What a histidine among arginines asks of a minibinder

The residue that stands out at this site is a histidine on a target helix, with several arginines close by. The target is a DUF4258 domain-containing protein from Propionibacteriales, and the sequence here may be only one domain of it. The binder is a 90-residue minibinder, altered one or two residues at a time, with each round starting from the best design so far, called the template. All the structures and outcomes below are computed, and nothing was measured.

Target sequence: MRLIIRGHALQRMRERHVTREDVENALRGRWLTLPERQNGIQYEGPGLDGRTLKVWLLPPGYVNEDTTMVLKSVAWKDEEGT

Starting binder: SLSEEEERNFRLMEAIMEAFAAAAKNGSKDERIETIVEAVDIAYDEAGLSDKLIARLVKRELKKISLSVSDLEIYYDDDFIDELKKEMSQ

Co-folded model of the target and the binder:
């Protein structure tokens, strides 16, 4: 999985205590929570400790193992966020 | 209050963003947006600036190159966009 993490997204990971391994695990076990949109694709999946992580990618925003993907942002899902 | 290092890095980023904006002044809308995005990456990664300081830099550039906050929404999360909106209202 080729995932670029820098700039804004890297800062969010630092602030929210998310590791690259959390993001990769969440993307491997992912489910889609919204219709596909350039800016609105929200993946959800388990981090390493089992908490649900929300993951956004920069456009085109699809998970594709054949291309390089760029992380937009991450956030741990609140229990009330369903 | 900014530390001496933060203030120095902020002034460096002001100069960098001004140079990027000048280079893209006659460019397409996409080229002008890319200029901001590249500078913001540097501001986070090399200059270590906070959302607030970066939003202040971006506000100044949006005014100079006739872009709006909505042009940046695809690149940044809601927390950053909220901070930028706050800066634009000041």
């Amino acid at each position: 999985m080729r995932l670029i993490i820098r700039g804004h997204a890297l800062q969010r990971m630092r602030e929210r205590h998310v590791t690259r391994e959390d993001v990769e695990n969440a993307l491997r076990g992912r489910w889609l929570t919204l219709p596909e949109r350039q800016n609105g694709i929200q993946y959800e999946g388990p981090g390493l400790d089992g908490r649900t992580l929300k993951v956004w990618l920069l456009p085109p925003g699809y998970v594709n193992e054949d291309t390089t993907m760029v992380l937009k942002s991450v956030a741990w899902k609140d229990e009330e966020g369903t | 209050s900014l530390s001496e290092e933060e203030e120095r890095n902020f002034r460096l980023m002001e100069a960098i963003m001004e140079a990027f904006a000048a280079a893209a002044k006659n460019g397409s809308k996409d080229e002008r947006i890319e200029t901001i995005v590249e500078a913001v990456d540097i501001a986070y990664d090399e200059a270590g600036l906070s959302d607030k300081l970066i939003a202040r830099l971006v506000k100044r550039e949006l005014k100079k190159i006739s872009l709006s906050v909505s042009d940046l929404e695809i690149y940044y999360d809601d927390d950053f966009i909220d901070e930028l909106k706050k800066e634009m209202s000041q």

The histidine is His8. Around it on the target lie Gly7, Gln11 and the arginines Arg6, Arg12, Arg14 and Arg16, with Lys72 and Ser73 on a strand and Asn39, Leu58 and Pro59 in loops. In the starting model, binder Tyr44 and Tyr76 pack against His8, and binder Asp77 hydrogen-bonds to it. Binder Asp41, Asp51, Asp77 and Asp79 form salt bridges with arginines, while binder Ile74 covers Asn39 and Pro59.

1. The first change is Y75W, near the end of binder helix 4. It is predicted to bind about as well as the template, which stays. Tyr75 makes only light contact with target His8, Leu58 and Lys72, whereas Trp75 settles against Leu58. One aromatic ring replaces another at a lightly used spot, which probably explains the small effect.

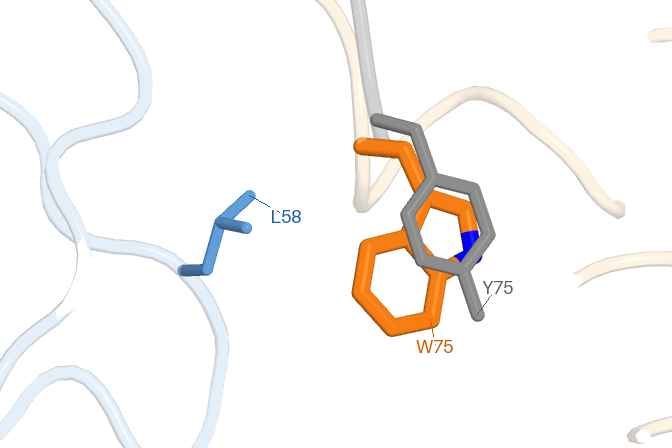
Y75W beside target Leu58, with the old side chain in gray, the new one in orange and the target in blue. Here and below, any dashes link polar atoms that lie close in one sampled model; the text counts only contacts that most of the models share.

2. Round two tries D41S on binder helix 2, and predicted affinity is essentially unchanged, so the template stands. Asp41 forms a salt bridge with target Arg6. Ser41 has no charge but still hydrogen-bonds to that arginine, and binder Glu38 now forms a salt bridge with it. That substitute charge may be why the loss costs so little.

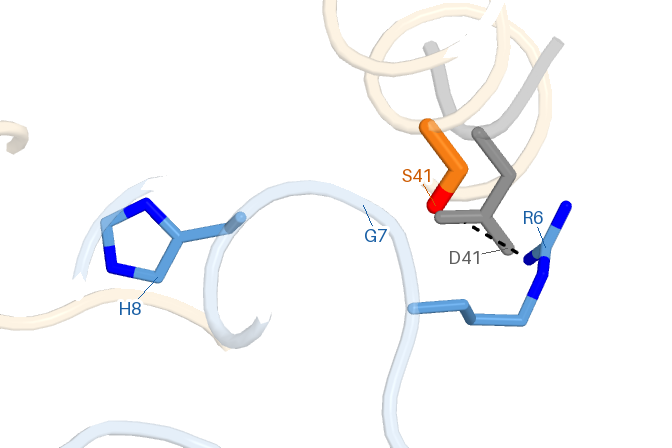
D41S near target Arg6, Gly7 and His8.

3. Next come E73L, on helix 4, and D77S, in the loop after it. Together they are predicted to bind far worse, and the template is kept. Leu73 retains the backbone hydrogen bond that Glu73 makes to target Lys72. Ser77 still hydrogen-bonds to His8, but the salt bridges from Asp77 to Arg12 and Arg16 are gone, as is its contact with Ser73. Losing a negative charge between two arginines is a likely cause, though the pair was not separated.

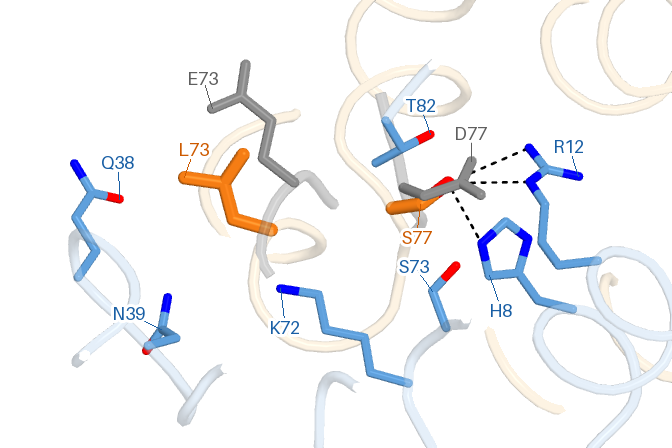
E73L and D77S, with target His8, Arg12, Gln38, Asn39, Lys72, Ser73 and Thr82.

4. This round pairs D51R, on helix 3, with D77N. Predicted affinity falls a long way, and the template remains. Asp51 pairs with target Arg12, although it also sits close to the like-charged Glu15; Asp77 bridges Arg12 and Arg16. The model gives no trustworthy placement for the double variant, so its new contacts cannot be read. Both changes remove negative charge facing arginines, and Arg51 adds positive charge, which plausibly repels them.

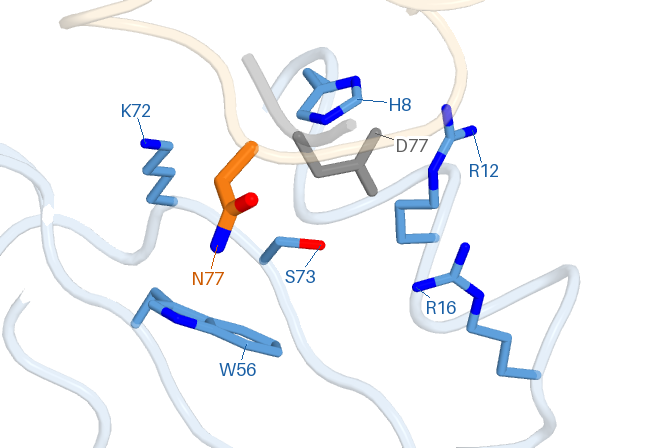
D77N laid onto the template's pose, with target His8, Arg12, Arg16, Trp56, Lys72 and Ser73.

5. F80L, on binder helix 5, is tested alone. It is predicted to bind worse, and the template does not change. Phe80 only grazes target His8 and Arg12, while Leu80 actually packs against His8. The contacts therefore do not account for the drop; one possibility is that the aromatic ring matters in a way this contact list misses.

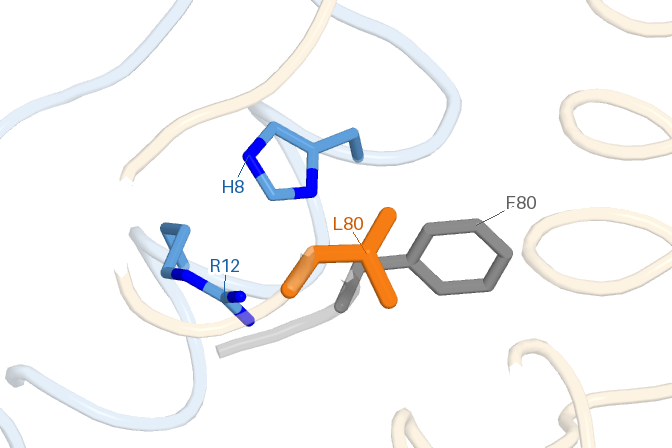
F80L beside target His8 and Arg12.

6. Two changes arrive together here: I74A on helix 4 and Y76N in the neighboring loop. The pair is predicted to bind far worse, so the template holds. Ile74 covers target Asn39 and Pro59, and Tyr76 lies against His8. Alanine is much smaller than isoleucine, and asparagine has no ring, so a loss of packing is the likely problem. The variant's own pose is too uncertain to show which change hurts more.

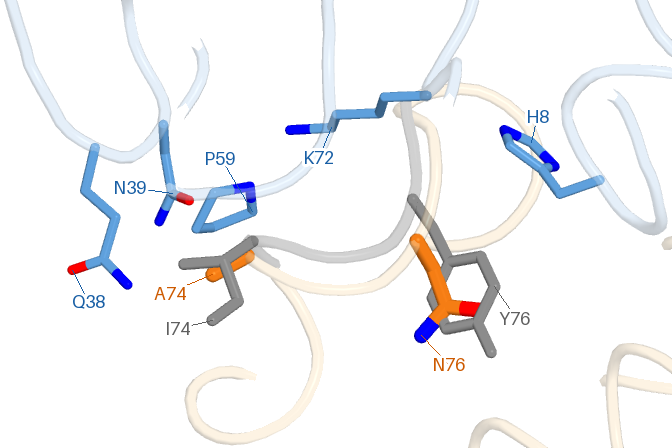
I74A and Y76N laid onto the template's pose, with target His8, Gln38, Asn39, Pro59 and Lys72.

7. D77E and D79E lengthen two acids without altering their charge. Predicted affinity falls, and the template survives. Glu77 keeps its salt bridges to target Arg12 and Arg16 and its hydrogen bond to Ser73, but both of Asp77's hydrogen bonds to His8 disappear, including the one from its backbone. Glu79 still pairs with Arg16. Elsewhere, Glu73 loses its backbone bond to Lys72. Charge alone seems not to be enough: the longer side chain probably fits less well at 77, though the two changes were made together.

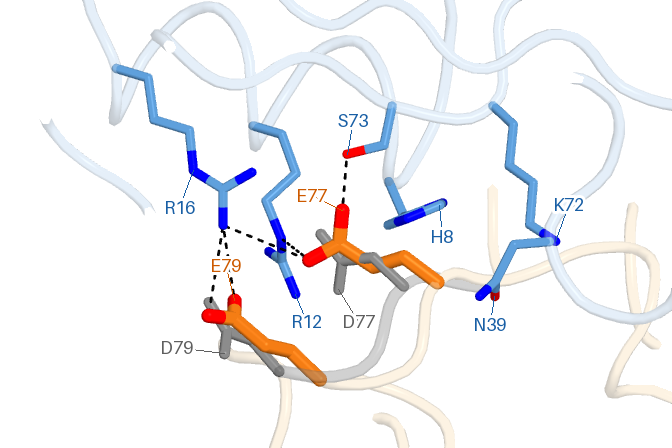
D77E and D79E, with target His8, Arg12, Arg16, Asn39, Lys72 and Ser73.

8. Y76F is joined by D79M, on helix 5. The result is predicted to bind about as well as before, and the template stays in place. Phe76 packs on target His8 just as Tyr76 does, so the hydroxyl appears dispensable. Met79 gives up the salt bridge with Arg16 and leans on Arg12 instead, and Asp77 loses its own link to Arg16. Meanwhile, binder Glu34 pairs with Arg6, and the side chain of Asp41 bonds to the backbone of Gly7 and His8. These gains may offset the losses.

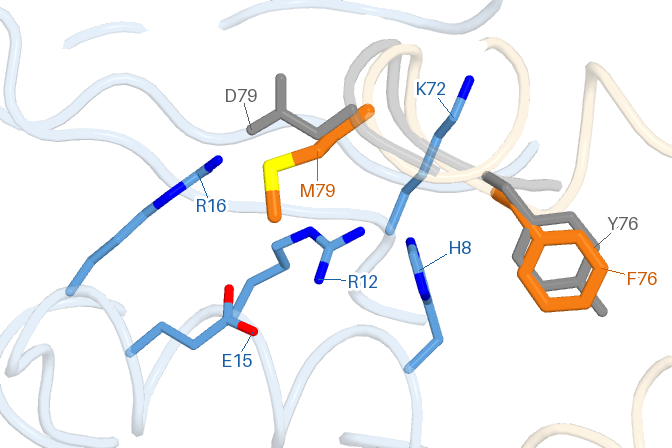
Y76F and D79M, with target His8, Arg12, Glu15, Arg16 and Lys72.

9. At the same loop position, Y76Q is tried by itself. It is predicted to bind far worse, and the template is retained. Tyr76 lays a ring against target His8; glutamine is polar and has no ring to offer. That is the likeliest reason, although the variant's pose is too unsure to confirm it.

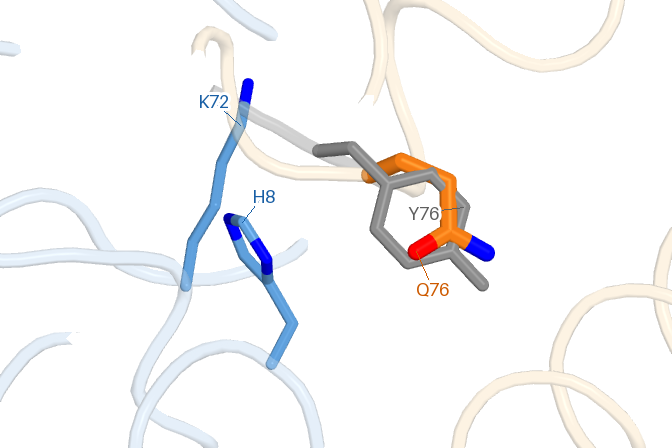
Y76Q laid onto the template's pose, with target His8 and Lys72.

10. I74E now accompanies Y76N. Predicted affinity drops sharply, and the template is unchanged. A charged glutamate replaces the greasy Ile74 beside target Asn39 and Pro59, and the ring over His8 is lost as well. Both probably weaken packing, but no dependable pose emerges and the two effects cannot be told apart.

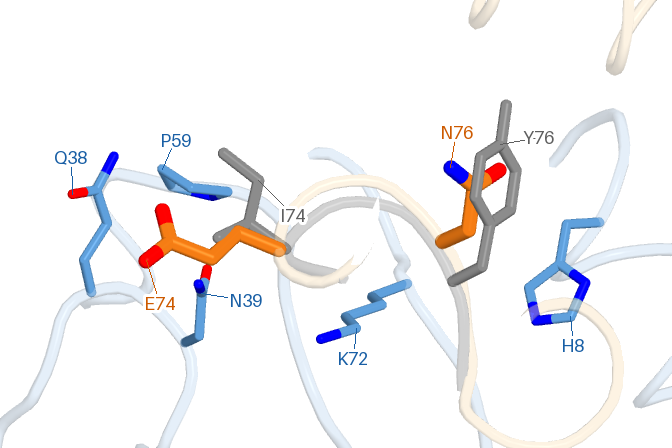
I74E and Y76N laid onto the template's pose, with target His8, Gln38, Asn39, Pro59 and Lys72.

11. Y44H, on binder helix 2, is a single change, and it is predicted to bind far worse. The template carries on. Tyr44 packs on target Gly7, His8 and Gln11 and also hydrogen-bonds to His8. Histidine is aromatic too, but smaller and more polar, so it probably fills this space less well. Where it would sit is not predicted with any confidence.

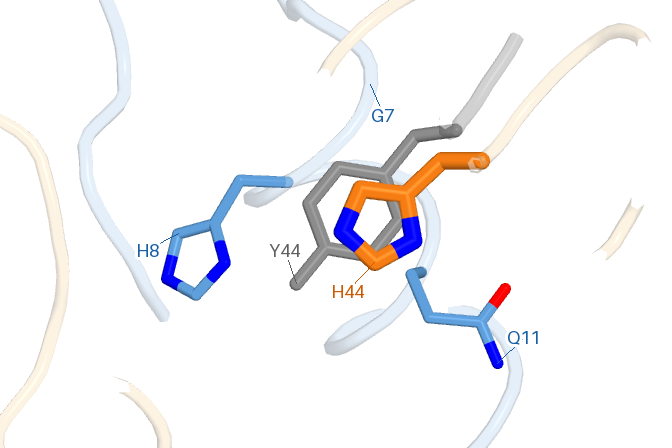
Y44H beside target Gly7, His8 and Gln11.

12. D51W and I74E are made together, and again predicted affinity falls far below the template, which is kept. Trp51 cannot form the salt bridge that Asp51 makes with target Arg12, and Glu74 puts a charge where Ile74 packed on Asn39 and Pro59. Either could plausibly do harm; with no reliable pose, the blame cannot be divided.

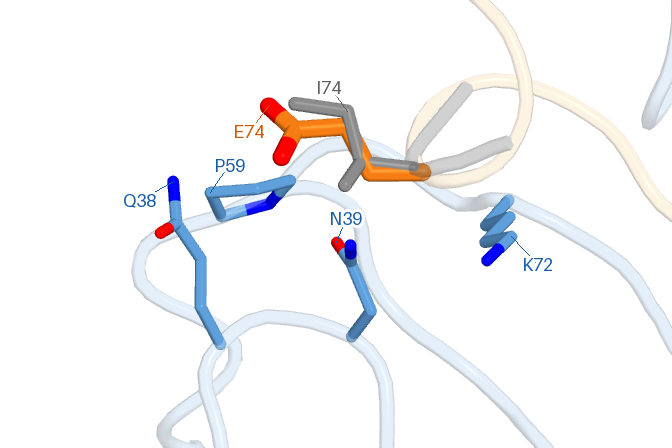
I74E laid onto the template's pose, with target Gln38, Asn39, Pro59 and Lys72.

13. D45G, on helix 2, is combined with Y76F. This design is predicted to bind better and becomes the new template, carrying Gly45 and Phe76. The side chain of Asp45 had bonded to the backbone of target Gly7; Gly45 instead makes a backbone hydrogen bond to Arg14. Phe76 still packs on His8. Tyr44's hydrogen bond to His8 and Asp77's salt bridge with Arg16 are lost, while Asp41 gains a bond to the backbone of His8. The tally does not clearly explain the gain, and the credit belongs to the pair.

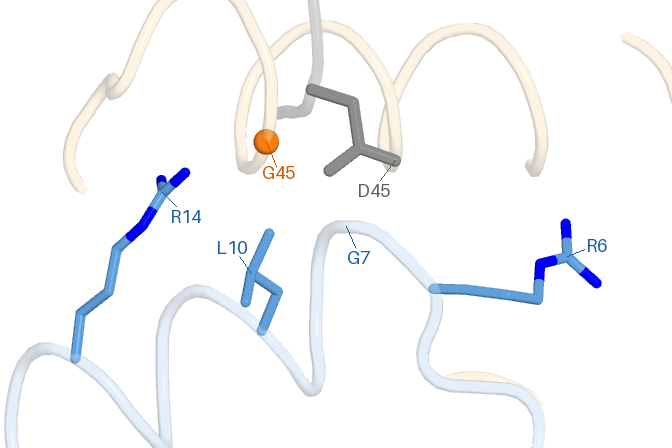
D45G, with target Arg6, Gly7, Leu10 and Arg14.

14. D82N, on helix 5, is added to that template. It is predicted to bind better still, so Asn82 is carried forward too. On paper this is surprising: Asp82 forms a salt bridge with target Arg37, Asn82 has no steady partner, and neighboring Asp78 also lets go of Arg37. The contacts do not explain the improvement.

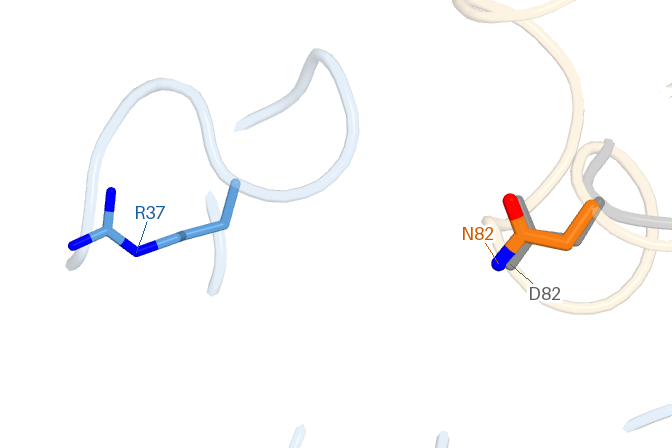
D82N near target Arg37.

15. D77F is tested alone on the updated template. It is predicted to bind far worse and is dropped. Asp77 bonds to target His8 and Ser73 and forms a salt bridge with Arg12. Phenylalanine brings a bulky, uncharged ring that cannot replace that bridge, a likely reason for the fall. The variant's pose is not dependable.

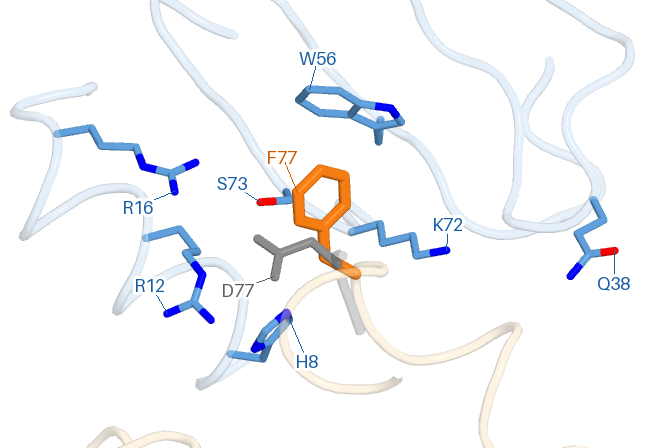
D77F, with target His8, Arg12, Arg16, Gln38, Trp56, Lys72 and Ser73.

16. G45D restores the original aspartate and is paired with E73H. The design is predicted to bind worse, leaving the template as it was. Yet Asp45 forms a salt bridge with target Arg14, Tyr44 regains its bond to His8, and Asp77 regains Arg16. His73 keeps the backbone bond to Lys72. More listed contacts do not bring a better prediction here, and the contacts do not say why.

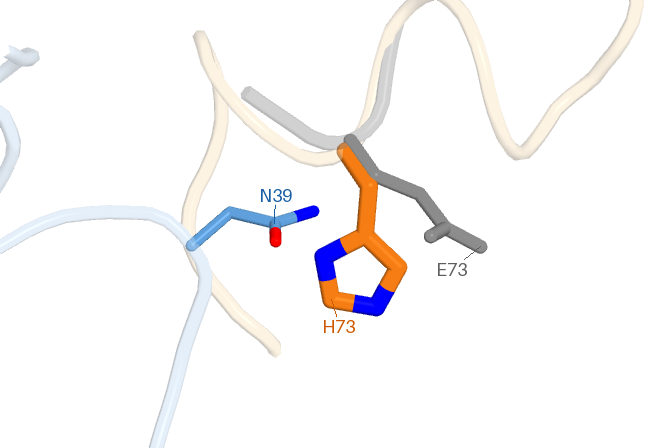
E73H near target Asn39.

17. Y44H returns, this time with F80I. Predicted affinity falls, and the template stays. His44 hydrogen-bonds to target His8 and packs on it and Gln11, but no longer touches Gly7. Ile80 packs on His8, where Phe80 barely reached. The backbone of Tyr75 gains a bond to Arg6, while Asp77 loses its hydrogen bond to His8. The smaller ring at 44 may again fit less well, but F80I could share the blame.

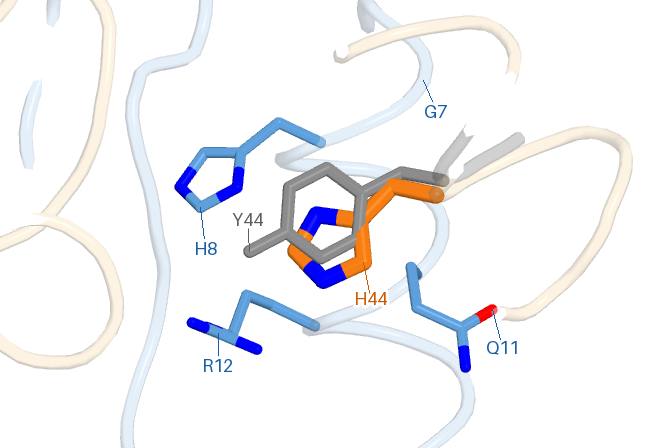
Y44H, with target Gly7, His8, Gln11 and Arg12.

18. D51Y and D77Y swap two acids for tyrosines. They are predicted to bind far worse together, and the template is untouched. Both aspartates form salt bridges with target Arg12, and tyrosine is normally uncharged, so losing that pairing is a reasonable explanation. The pose is too doubtful to say more.

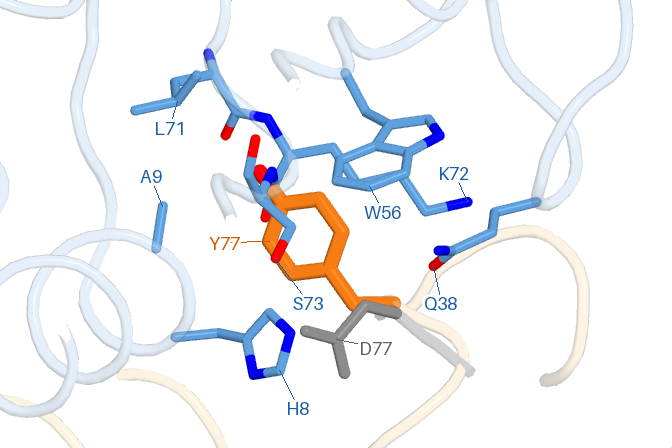
D77Y laid onto the template's pose, with target His8, Ala9, Gln38, Trp56, Leu71, Lys72 and Ser73.

19. E73H is now made on its own. It is predicted to bind about as well as the template, which is not replaced. His73 trades the backbone bond to target Lys72 for a hydrogen bond to Asn39, and Ile74 loses its packing on Pro59. The gain and the losses may roughly cancel. This also suggests that G45D caused most of the drop when the two were paired.

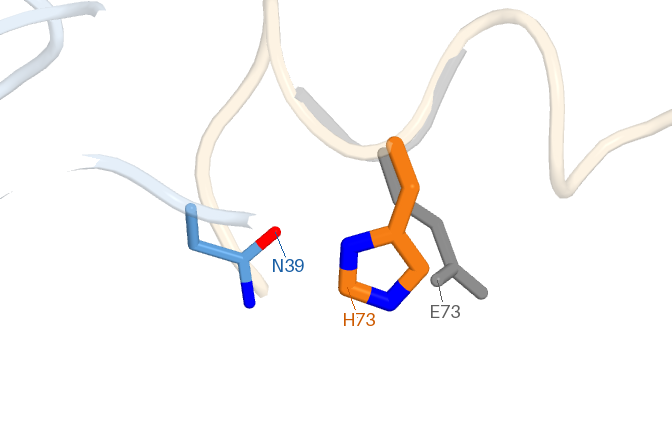
E73H near target Asn39.

The overall best is therefore the starting design with D45G, Y76F and D82N, predicted to bind far better than the start.

Final binder: SLSEEEERNFRLMEAIMEAFAAAAKNGSKDERIETIVEAVDIAYGEAGLSDKLIARLVKRELKKISLSVSDLEIYFDDDFINELKKEMSQ

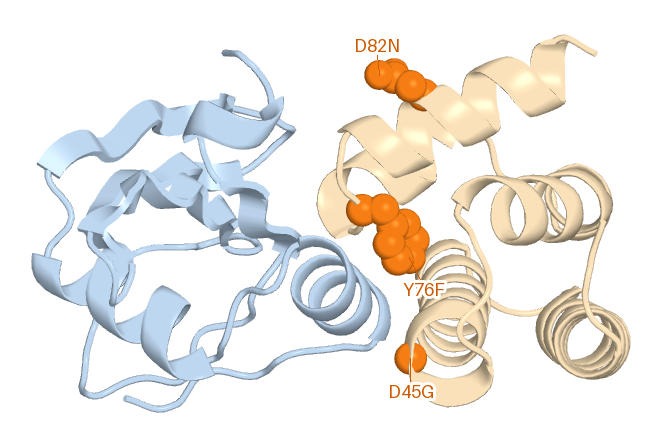
The whole final complex, with the target in pale blue, the binder in pale orange and the side chains that differ from the start as orange spheres.

What this target wants, as far as the predictions go, is aromatic packing on His8 and well-placed negative charge among the arginines. Position 44 favors tyrosine: histidine loses, both alone and with F80I. Position 76 needs a ring; phenylalanine serves, glutamine alone fails badly, and asparagine fails in company. Position 77 is the most demanding. Aspartate is favored there, phenylalanine alone is far worse, and serine, asparagine, glutamate and tyrosine all lose alongside other changes. Aspartate at 51 and isoleucine at 74 look valuable, but neither was ever tested alone. Phenylalanine at 80 is favored over leucine, while isoleucine was tried only alongside Y44H.

Other positions are more forgiving. Serine at 41, tryptophan at 75 and histidine at 73 change little, and methionine at 79 is tolerated alongside Y76F. Glycine at 45 and asparagine at 82 are favored over aspartate, so not every acid near an arginine helps. The predictions favor keeping the aromatic and acidic core around His8 and Arg12, avoiding polar or shrunken replacements at 74 and 76, and not judging a change by its number of contacts alone.